# A small helical binder on the Fusarium HD/PDEase domain

## The chemical problem

The target is an HD/PDEase domain-containing protein from Fusarium. HD domains are named for conserved histidine and aspartate residues that typically hold metal ions. The site considered here is awkward because it is neither greasy nor polar throughout. Aromatic and aliphatic side chains sit among arginines, lysines, glutamates and aspartates, so a binder must cover the nonpolar patches while giving the charged groups acceptable neighbours.

Every structure described here is modelled, and every change in binding is a computed expectation, not an observation. A swap enters the parent, the best design so far, only when it is predicted to improve binding.

Target sequence: MSSDISALVLDMVPDNLACHRALDLAREALPVPILNHSLRVYLLARFLGKKEGFPFVSEGQIGLLFVAAILHDAGASRLYNGTQRFEICSADCAKDHLIKHGYSEAEAHQVWTAIAVHTSPGIAERIDPLSRLIRLAVRSDFGSDEYRRSIGVGEYCKEIEGFLPRLDPEKALGDAVVK

Starting binder: MKEVEEILRSVGIDPEVFLSDPLQRALVRLMKKYDPEHIKELIKKYKESPVKRQKLISFIRLFED

Co-folded model of the target and the binder:
Amino acid sequence: MSSDISALVLDMVPDNLACHRALDLAREALPVPILNHSLRVYLLARFLGKKEGFPFVSEGQIGLLFVAAILHDAGASRLYNGTQRFEICSADCAKDHLIKHGYSEAEAHQVWTAIAVHTSPGIAERIDPLSRLIRLAVRSDFGSDEYRRSIGVGEYCKEIEGFLPRLDPEKALGDAVVK
Amino acid sequence: MKEVEEILRSVGIDPEVFLSDPLQRALVRLMKKYDPEHIKELIKKYKESPVKRQKLISFIRLFED
């Protein structure tokens, strides 16, 4: 199980240092249910982006999507929580990570925004493509079978849950944000 | 709806101050996925801290329509 997941995880990571280090941060900070949720969010956001015509196709754009997805719940972890809302702590973590790895302030702000608003339905979907994709992916991963079918992700959700099992992520996240 | 209000009152939260209609619907959806007693215990942990209350609200909003 762990070796198979490790191979699949490595294949998912965009080929750049910022993404590999972001995965390292997430693996250190997040319990497995939340880590798996974050990886599924990345896969769902890519799927939805292609489906909705919002391609994040360049290596740089895919990297921003990966970092946004993999770190979007980092602020619920012991390592990165604080006095702000957990999504703001997550957004700060991701922004700082991108700046450290040489991304522009504009790129880092784009990711910060997507993470900051992913808990704000009705707002996130209308800001920009990255914010929309992250929000829809999170909604899909926590969504009913009916919602998933309505936006065309039902079969894909089942597929990715096969190698990234859910492990009750709603409970895990709820318990984590307590801190 | 009545169950959500009872849980909030049981931990000393005024439902009229805490909930909008979207948040009430989100809590109902969350309660359907989890045992209501688990949700009650989660909410209880946040009742005396404004910071934890805001984190709880952020978490609940993930389940809005």

In the starting design, helix 4 of the binder supplies much of the contact. Its Phe59 lies against target Leu173 and Gly174, and its Phe63 against target Phe142 and Glu170. Helix 2 brings Lys33 to Glu170, helix 3 covers the target's final residues, and the loop between them carries Tyr34.

## Helix 4 between Phe86 and Leu173

The first step is S58Y/F59Y, on neighbouring helix 4 positions. In the parent, Ser58 hydrogen-bonds to target Arg85 and Glu87 and touches Phe86, while Phe59 covers Leu173 and Gly174. Binding of this binder to the target, given S58Y/F59Y, is predicted to drop, so the parent stays as it was. Tyr58 spreads over Phe86, Thr119, Leu173 and Val177 but loses both hydrogen bonds. Tyr59 gains one to Asp175, and the whole binder shifts. The bulk of Tyr58 may force that shift, though the pair cannot be separated here.

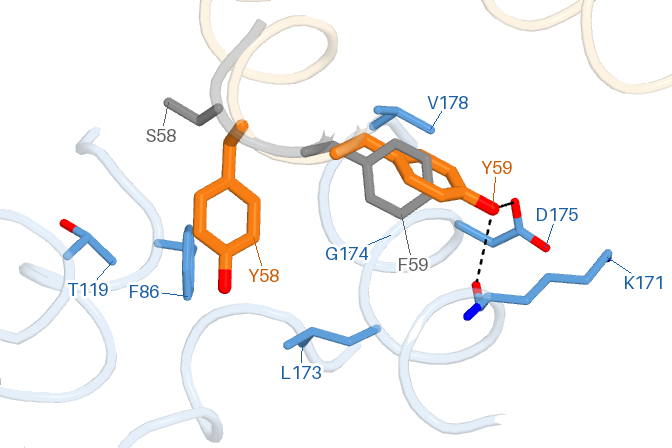
Close-up of S58Y/F59Y, with the old side chains in gray, the new ones in orange and target residues, including Phe86, Leu173 and Asp175, in blue. Only one of the repeated predictions is pictured each time, with dashes for its possible hydrogen bonds; only those that persist from model to model count as bonds in the text.

## The loop at Glu170 and Lys171

The next step is Y34V, in the loop between helices 2 and 3. Tyr34 rests on target Glu170 and Lys171 and hydrogen-bonds to the backbone of both. Relative to the parent, Y34V is predicted to strengthen the association with the target by a large margin, and Val34 is carried forward. Val34 still covers Glu170 and Lys171, but without the hydrogen bonds. A compact, nonpolar side chain seems to suit this spot better than a large one with a hydroxyl.

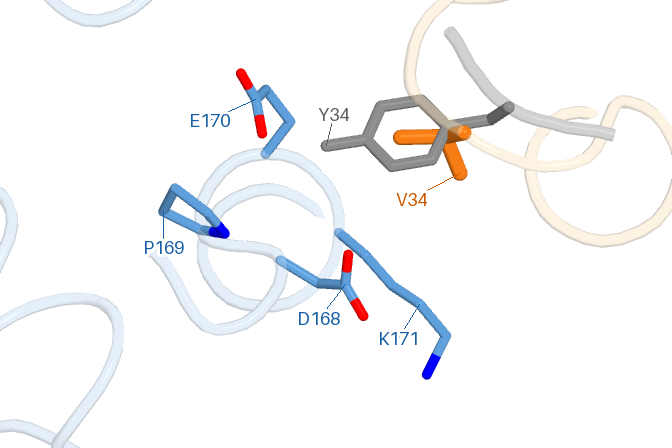
Close-up of Y34V beside target residues Asp168, Pro169, Glu170 and Lys171.

## The chain end near Pro121

V51I/E64Q pairs the start of helix 4 with the binder's C-terminal tail. Val51 sits on target Thr83. Glu64 lies against Pro121, and its backbone hydrogen-bonds to Arg135. What V51I/E64Q does, basically, is leave predicted binding about as it was, and the parent is kept. Ile51 and Gln64 repeat the contacts of the residues they replace. Removing the charge at 64 probably matters little because the backbone, not the side chain, makes the hydrogen bond.

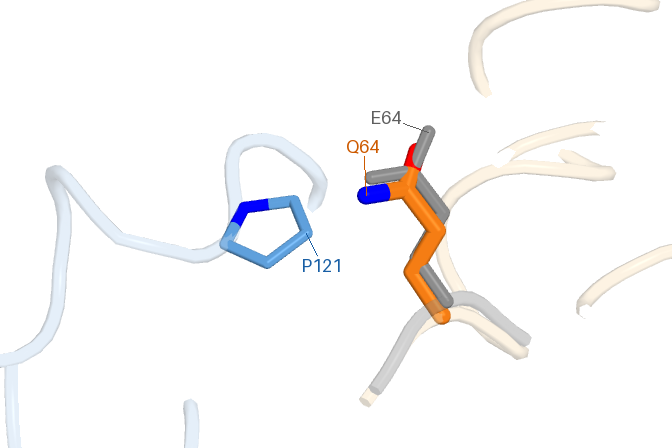
Close-up of E64Q beside target residue Pro121.

E64Q/D65P changes the last two residues together. Glu64 has the contacts just described, and Asp65 only grazes target Pro121 and Arg139. The E64Q/D65P variant is predicted to bind about as strongly as the parent, which again stands. Gln64 keeps Pro121 but its backbone loses Arg135, and Pro65 just brushes Arg139. Nearby, Arg61 settles on Thr119 and Pro121, and Leu62 on His118. These gains may offset the loss.

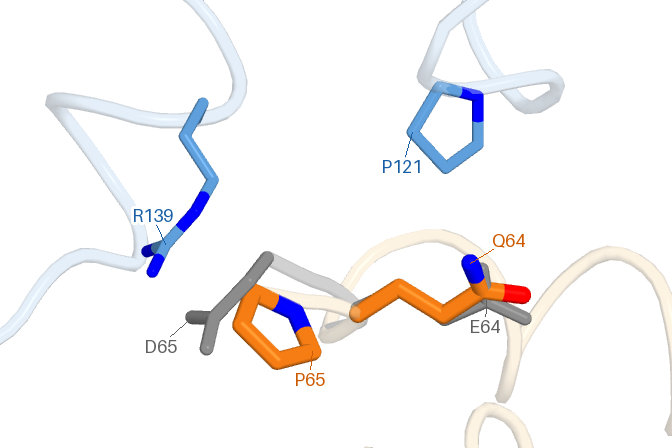
Close-up of E64Q/D65P beside target residues Pro121 and Arg139.

## Helix 2 and the centre of helix 4

L30A shortens a side chain on helix 2 that has only a marginal contact with target Glu170. With L30A introduced, the predicted affinity of the binder for the target falls steeply, and Leu30 remains. Ala30 has no lasting contact with the target, and the salt bridge from Lys33 to Glu170 disappears as well. So little direct contact is lost at 30 itself that the damage may lie partly within the binder, where a smaller side chain fills less space.

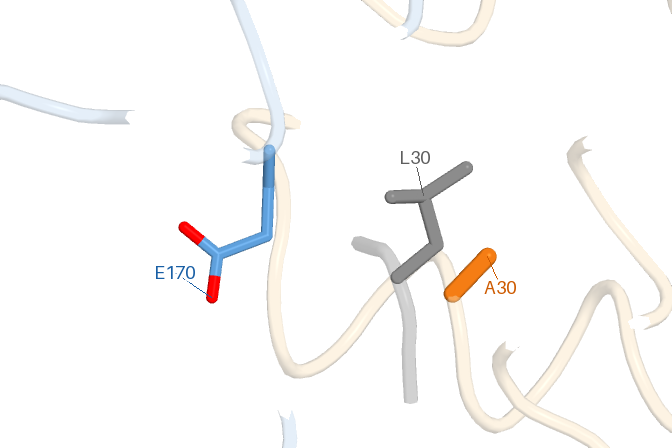
Close-up of L30A beside target residue Glu170.

F59L returns to the middle of helix 4, where Phe59 now covers target Leu173, Gly174 and Val177. With F59L, binding is predicted to come out weaker than for the parent, and Phe59 is retained. Leu59 reaches the same three residues, and Lys45, Lys55 and Arg61 even add contacts elsewhere. The contact pattern therefore does not explain the loss. Leucine's smaller, non-aromatic side chain may simply cover this patch less well.

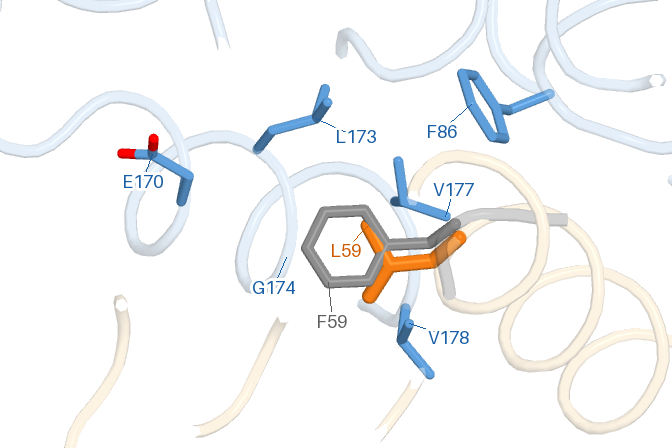
Close-up of F59L among target residues Phe86, Glu170, Leu173, Gly174, Val177 and Val178.

## Val178, the chain end and Lys33

L56F/E64Q enlarges a helix 4 side chain that lies on target Val178 and again neutralises Glu64 beside Pro121. Binding of this binder to the target, given L56F/E64Q, is predicted to stay about level, so neither swap is adopted. Phe56 still covers Val178. Gln64 still meets Pro121, although its backbone no longer bonds to Arg135. One nonpolar side chain replaces another at 56, which may be why so little changes.

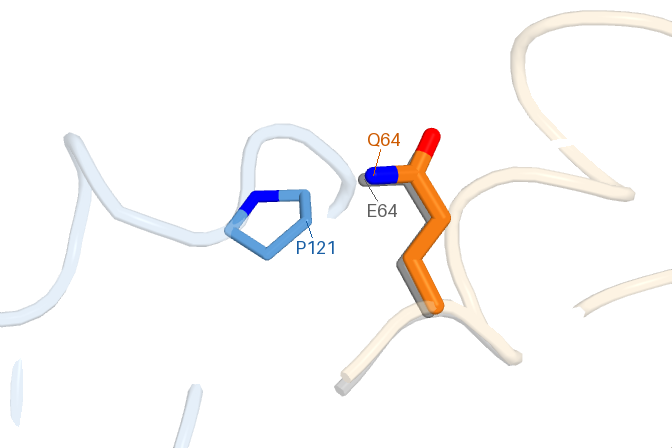
Close-up of E64Q beside target residue Pro121.

K33F/E64R alters charge at two places. Lys33 forms a salt bridge with target Glu170, hydrogen-bonds to the backbone of Phe142 and Gly143, and sits near the like-charged Arg166. Glu64 is at Pro121 as before. Relative to the parent, K33F/E64R is not predicted to alter the association with the target appreciably, and the parent is unchanged. Phe33 keeps only its packing against Glu170, while Arg64 stays on Pro121 and Arg61 reaches Thr119 and Pro121. Losing the attraction to Glu170 may be balanced by losing the repulsion from Arg166.

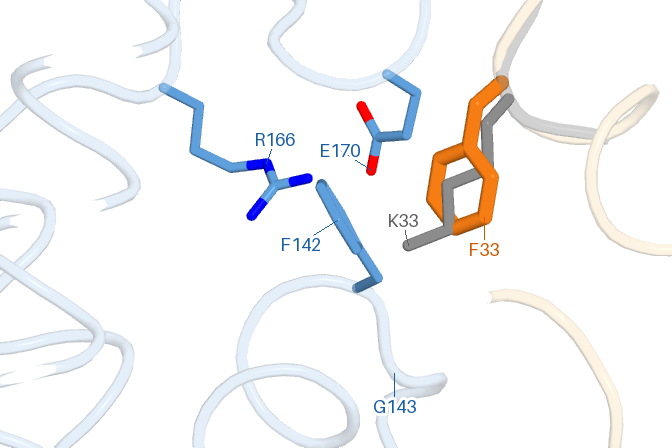
Close-up of K33F beside target residues Phe142, Gly143, Arg166 and Glu170.

V28Q/F59Y joins a helix 2 position that has no steady contact with the target to the aromatic position on helix 4. Phe59 covers Leu173, Gly174 and Val177. What V28Q/F59Y does, basically, is boost predicted binding, and both swaps enter the parent. Gln28 still makes no steady contact with the target. Tyr59 stays on Leu173 and Gly174, gives up Val177, and hydrogen-bonds to the backbone of Glu170. That new bond may help, since tyrosine keeps the aromatic ring and adds a polar group, but the share owed to Gln28 is unknown.

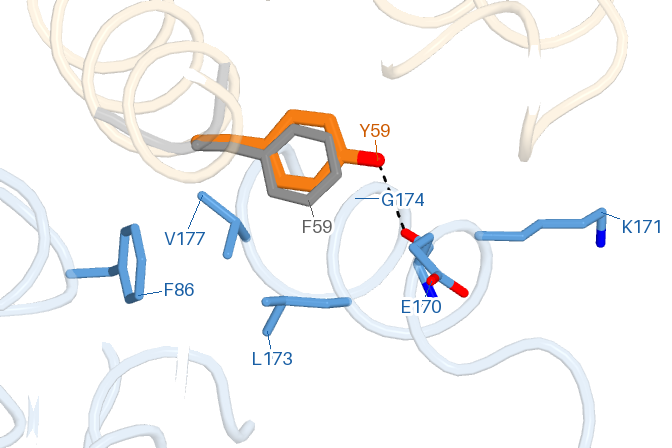
Close-up of F59Y among target residues Phe86, Glu170, Lys171, Leu173, Gly174 and Val177.

## Polar contacts of helices 3 and 4

H38S/S58D changes two polar residues. His38, on helix 3, lies on target Lys171 and hydrogen-bonds to Asp175. Ser58 hydrogen-bonds to Arg85 and Glu87 and touches Phe86. The H38S/S58D variant is predicted to bind less strongly than the parent, which holds. Ser38 hardly reaches Lys171. Asp58 forms a salt bridge with Arg85 but now brings a negative charge close to Glu87. That repulsion may contribute, as may the smaller side chain at 38, and the pair does not show which matters more.

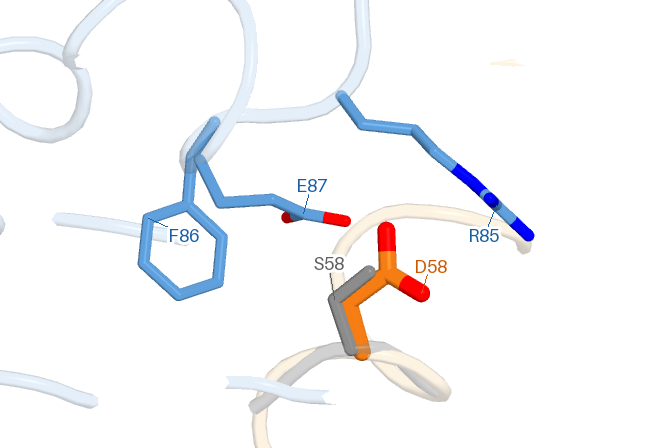
Close-up of S58D beside target residues Arg85, Phe86 and Glu87.

H38N/K55E tries another small polar residue at 38 and reverses a charge on helix 4. Lys55 hydrogen-bonds to target Asn81 and to the backbone of Gly82. With H38N/K55E introduced, the predicted affinity of the binder for the target falls, and both original residues stay. Asn38 makes only a slight contact with Lys171. Glu55 turns to Arg85, Phe86 and Val177, bonding to the backbone of Phe86, while Leu56 loses Val178. Asn38 may be too small to cover Lys171 as histidine does, but Glu55 could equally be responsible.

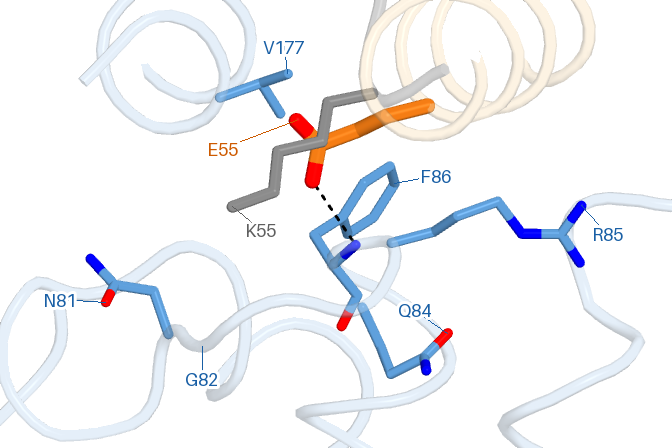
Close-up of K55E among target residues Asn81, Gly82, Gln84, Arg85, Phe86 and Val177.

## Pro121 and Tyr59 revisited

E64Q now appears alone. Glu64 lies on target Pro121, with its backbone bonded to Arg135. With E64Q, binding is predicted to come out about equal to the parent, which is kept. Gln64 preserves both contacts, and the lost charge seems to have no important partner on the target.

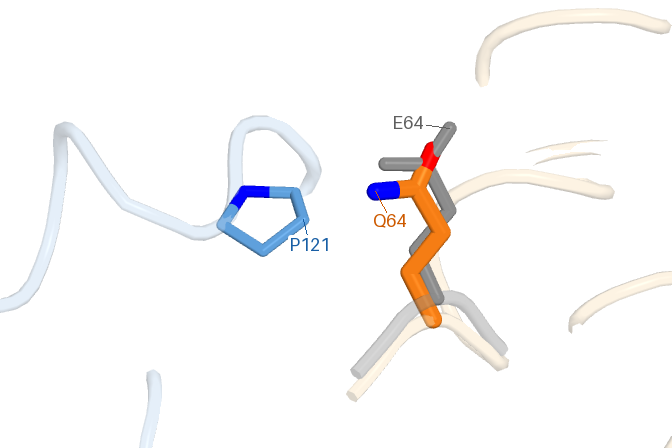
Close-up of E64Q, as a single swap, beside target residue Pro121.

Y59H/E64S replaces Tyr59, which covers Leu173 and Gly174 and hydrogen-bonds to the backbone of Glu170, and shortens Glu64. Binding of this binder to the target, given Y59H/E64S, is predicted to drop, so Tyr59 and Glu64 remain. His59 keeps the packing but loses the bond to Glu170. Ser64 retains the contacts of Glu64, and Arg61 moves near the like-charged Arg85. The smaller ring of histidine may be the weak point, although Ser64 is not tested alone.

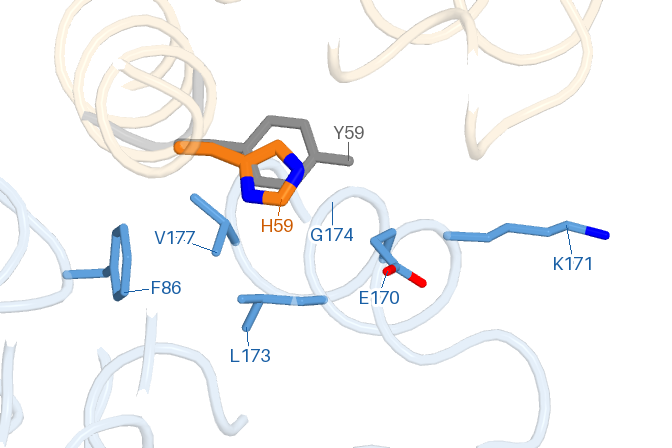
Close-up of Y59H among target residues Phe86, Glu170, Lys171, Leu173, Gly174 and Val177.

## The Gly82 edge

K55M/L56F changes adjacent helix 4 residues: Lys55, with its hydrogen bonds to Asn81 and the backbone of Gly82, and Leu56, which rests on Val178. Relative to the parent, K55M/L56F is predicted to weaken the association with the target severely, and neither swap is kept. Met55 only skims Gly82, Gln84, Phe86 and Val177. Phe56 still covers Val178, but Val51 loses Thr83. Methionine cannot replace lysine's charge or its hydrogen bonds, a likely though unisolated cause.

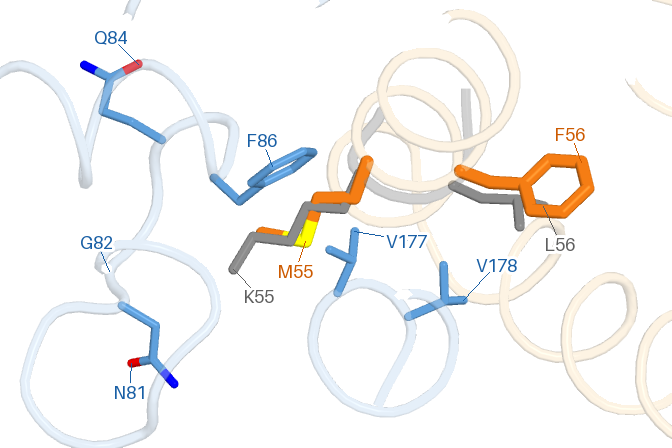
Close-up of K55M/L56F among target residues Asn81, Gly82, Gln84, Phe86, Val177 and Val178.

## Loop and helix 3 together

V34N/H38Y puts a polar side chain where Val34 covers Glu170 and Lys171, and a larger aromatic one where His38 meets Lys171 and Asp175. What V34N/H38Y does, basically, is reduce predicted binding by a large amount, and the parent stands. Tyr38 covers Lys171 and Asp175 and hydrogen-bonds to both, yet Asn34 has only loose contact with Asp168, Glu170 and Lys171. The polarity of Asn34 may be what suits this spot poorly, but Tyr38 cannot be cleared.

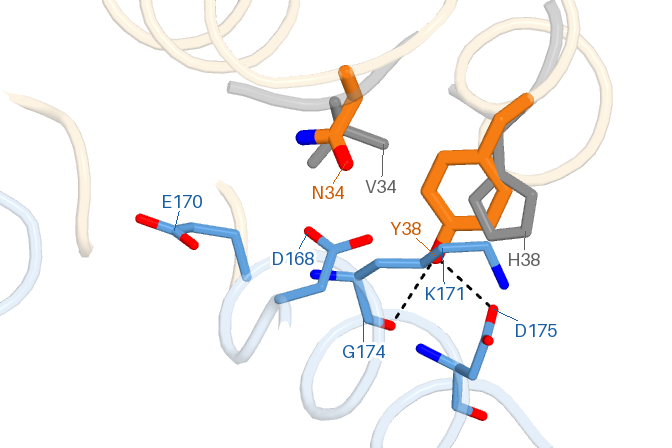
Close-up of V34N/H38Y among target residues Asp168, Glu170, Lys171, Gly174 and Asp175.

## The two ends of helix 4

E64M puts a nonpolar side chain at the tail position that lies on Pro121. The E64M variant is predicted to bind about as strongly as the parent, and Glu64 stays. Met64 keeps Pro121 and the backbone bond to Arg135. Position 64 seems indifferent to polarity as well as charge.

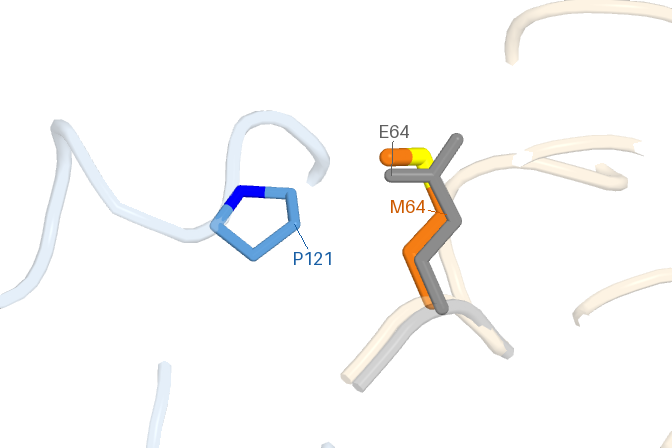
Close-up of E64M beside target residue Pro121.

Y46M/V51I combines helix 3 with the start of helix 4. Tyr46 touched Val178 in the starting design but has no steady contact with the target in the current parent; Val51 rests on Thr83. With Y46M/V51I introduced, the predicted affinity of the binder for the target rises, and both swaps are carried forward. Met46 also lacks steady contact, while Ile51 covers Gln84 as well as Thr83. The slightly larger Ile51 may help, but the contacts do not reveal what Met46 contributes.

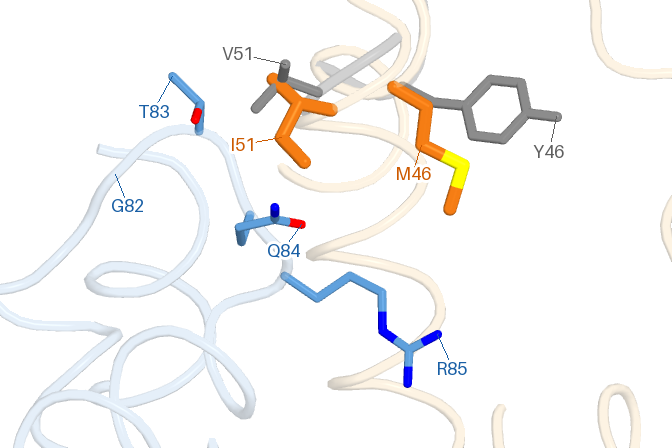
Close-up of Y46M/V51I beside target residues Gly82, Thr83, Gln84 and Arg85.

L23E/L56F places a charge on helix 2, where Leu23 has no steady contact with the target, and again enlarges Leu56 on Val178. With L23E/L56F, binding is predicted to come out weaker than for the parent, which is unchanged. Glu23 makes no steady contact either, and Phe56 still covers Val178. Elsewhere, Leu42 loses Val178, and Leu62 loses His118 and its backbone bond to Arg135. A charge in place of a nonpolar residue may disturb the binder itself, though the contacts do not prove it.

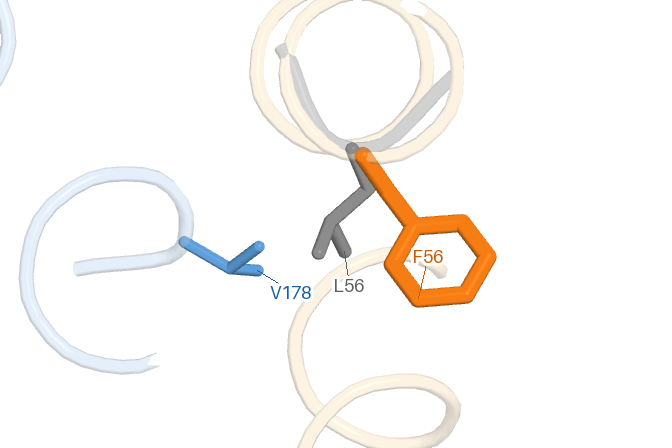
Close-up of L56F beside target residue Val178.

## The overall best design

The best design overall carries V28Q, Y34V, Y46M, V51I and F59Y, and is predicted to bind far more strongly than the starting binder.

Final binder: MKEVEEILRSVGIDPEVFLSDPLQRALQRLMKKVDPEHIKELIKKMKESPIKRQKLISYIRLFED

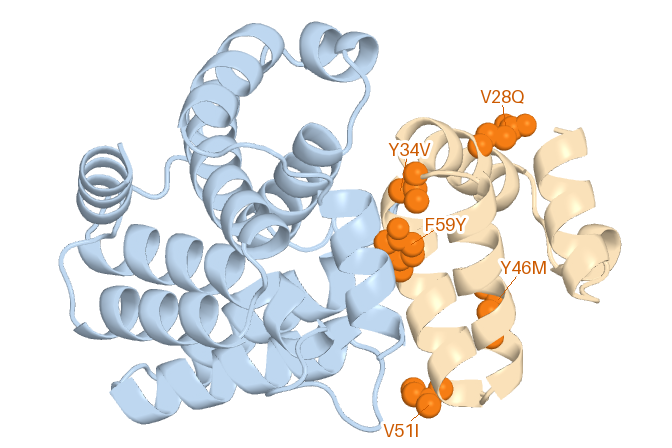
The whole final complex, with the target in pale blue, the binder in pale orange and the side chains that differ from the start as orange spheres.

## What this target wants from a binder

The predictions favor a compact, nonpolar residue at binder position 34, against target Glu170 and Lys171. Valine has the clearest support, since it was swapped in alone. Asparagine fares badly there, but only in company with Tyr38.

Position 59 wants a broad aromatic side chain over Leu173 and Gly174. Phenylalanine is preferred to leucine, and tyrosine does well together with Gln28 and Val34. Tyrosine also appears in the S58Y/F59Y pair, which is predicted to be weaker, so its benefit may depend on its surroundings. Histidine looks less suitable.

At 55, lysine is the safest choice for the Gly82 edge, and at 38 histidine is the safest beside Lys171 and Asp175. Ser58, near Arg85 and Glu87, is also best left small and uncharged. Every alternative at these three positions was tried in a pair, so the advice is cautious. Isoleucine at 51, over Thr83 and Gln84, is reasonable, though its predicted gain came with Met46 and it made no difference beside Gln64.

Position 64, on Pro121, tolerates very different side chains and offers little leverage. Phenylalanine at 56 brings no evident gain over leucine. Lys33 looks well placed, yet its salt bridge may be dispensable, because K33F/E64R leaves predicted binding level. Finally, contact with the target is not the only guide: Leu30 barely meets it, yet trimming that residue is predicted to be costly, and a charge at 23 is probably best avoided.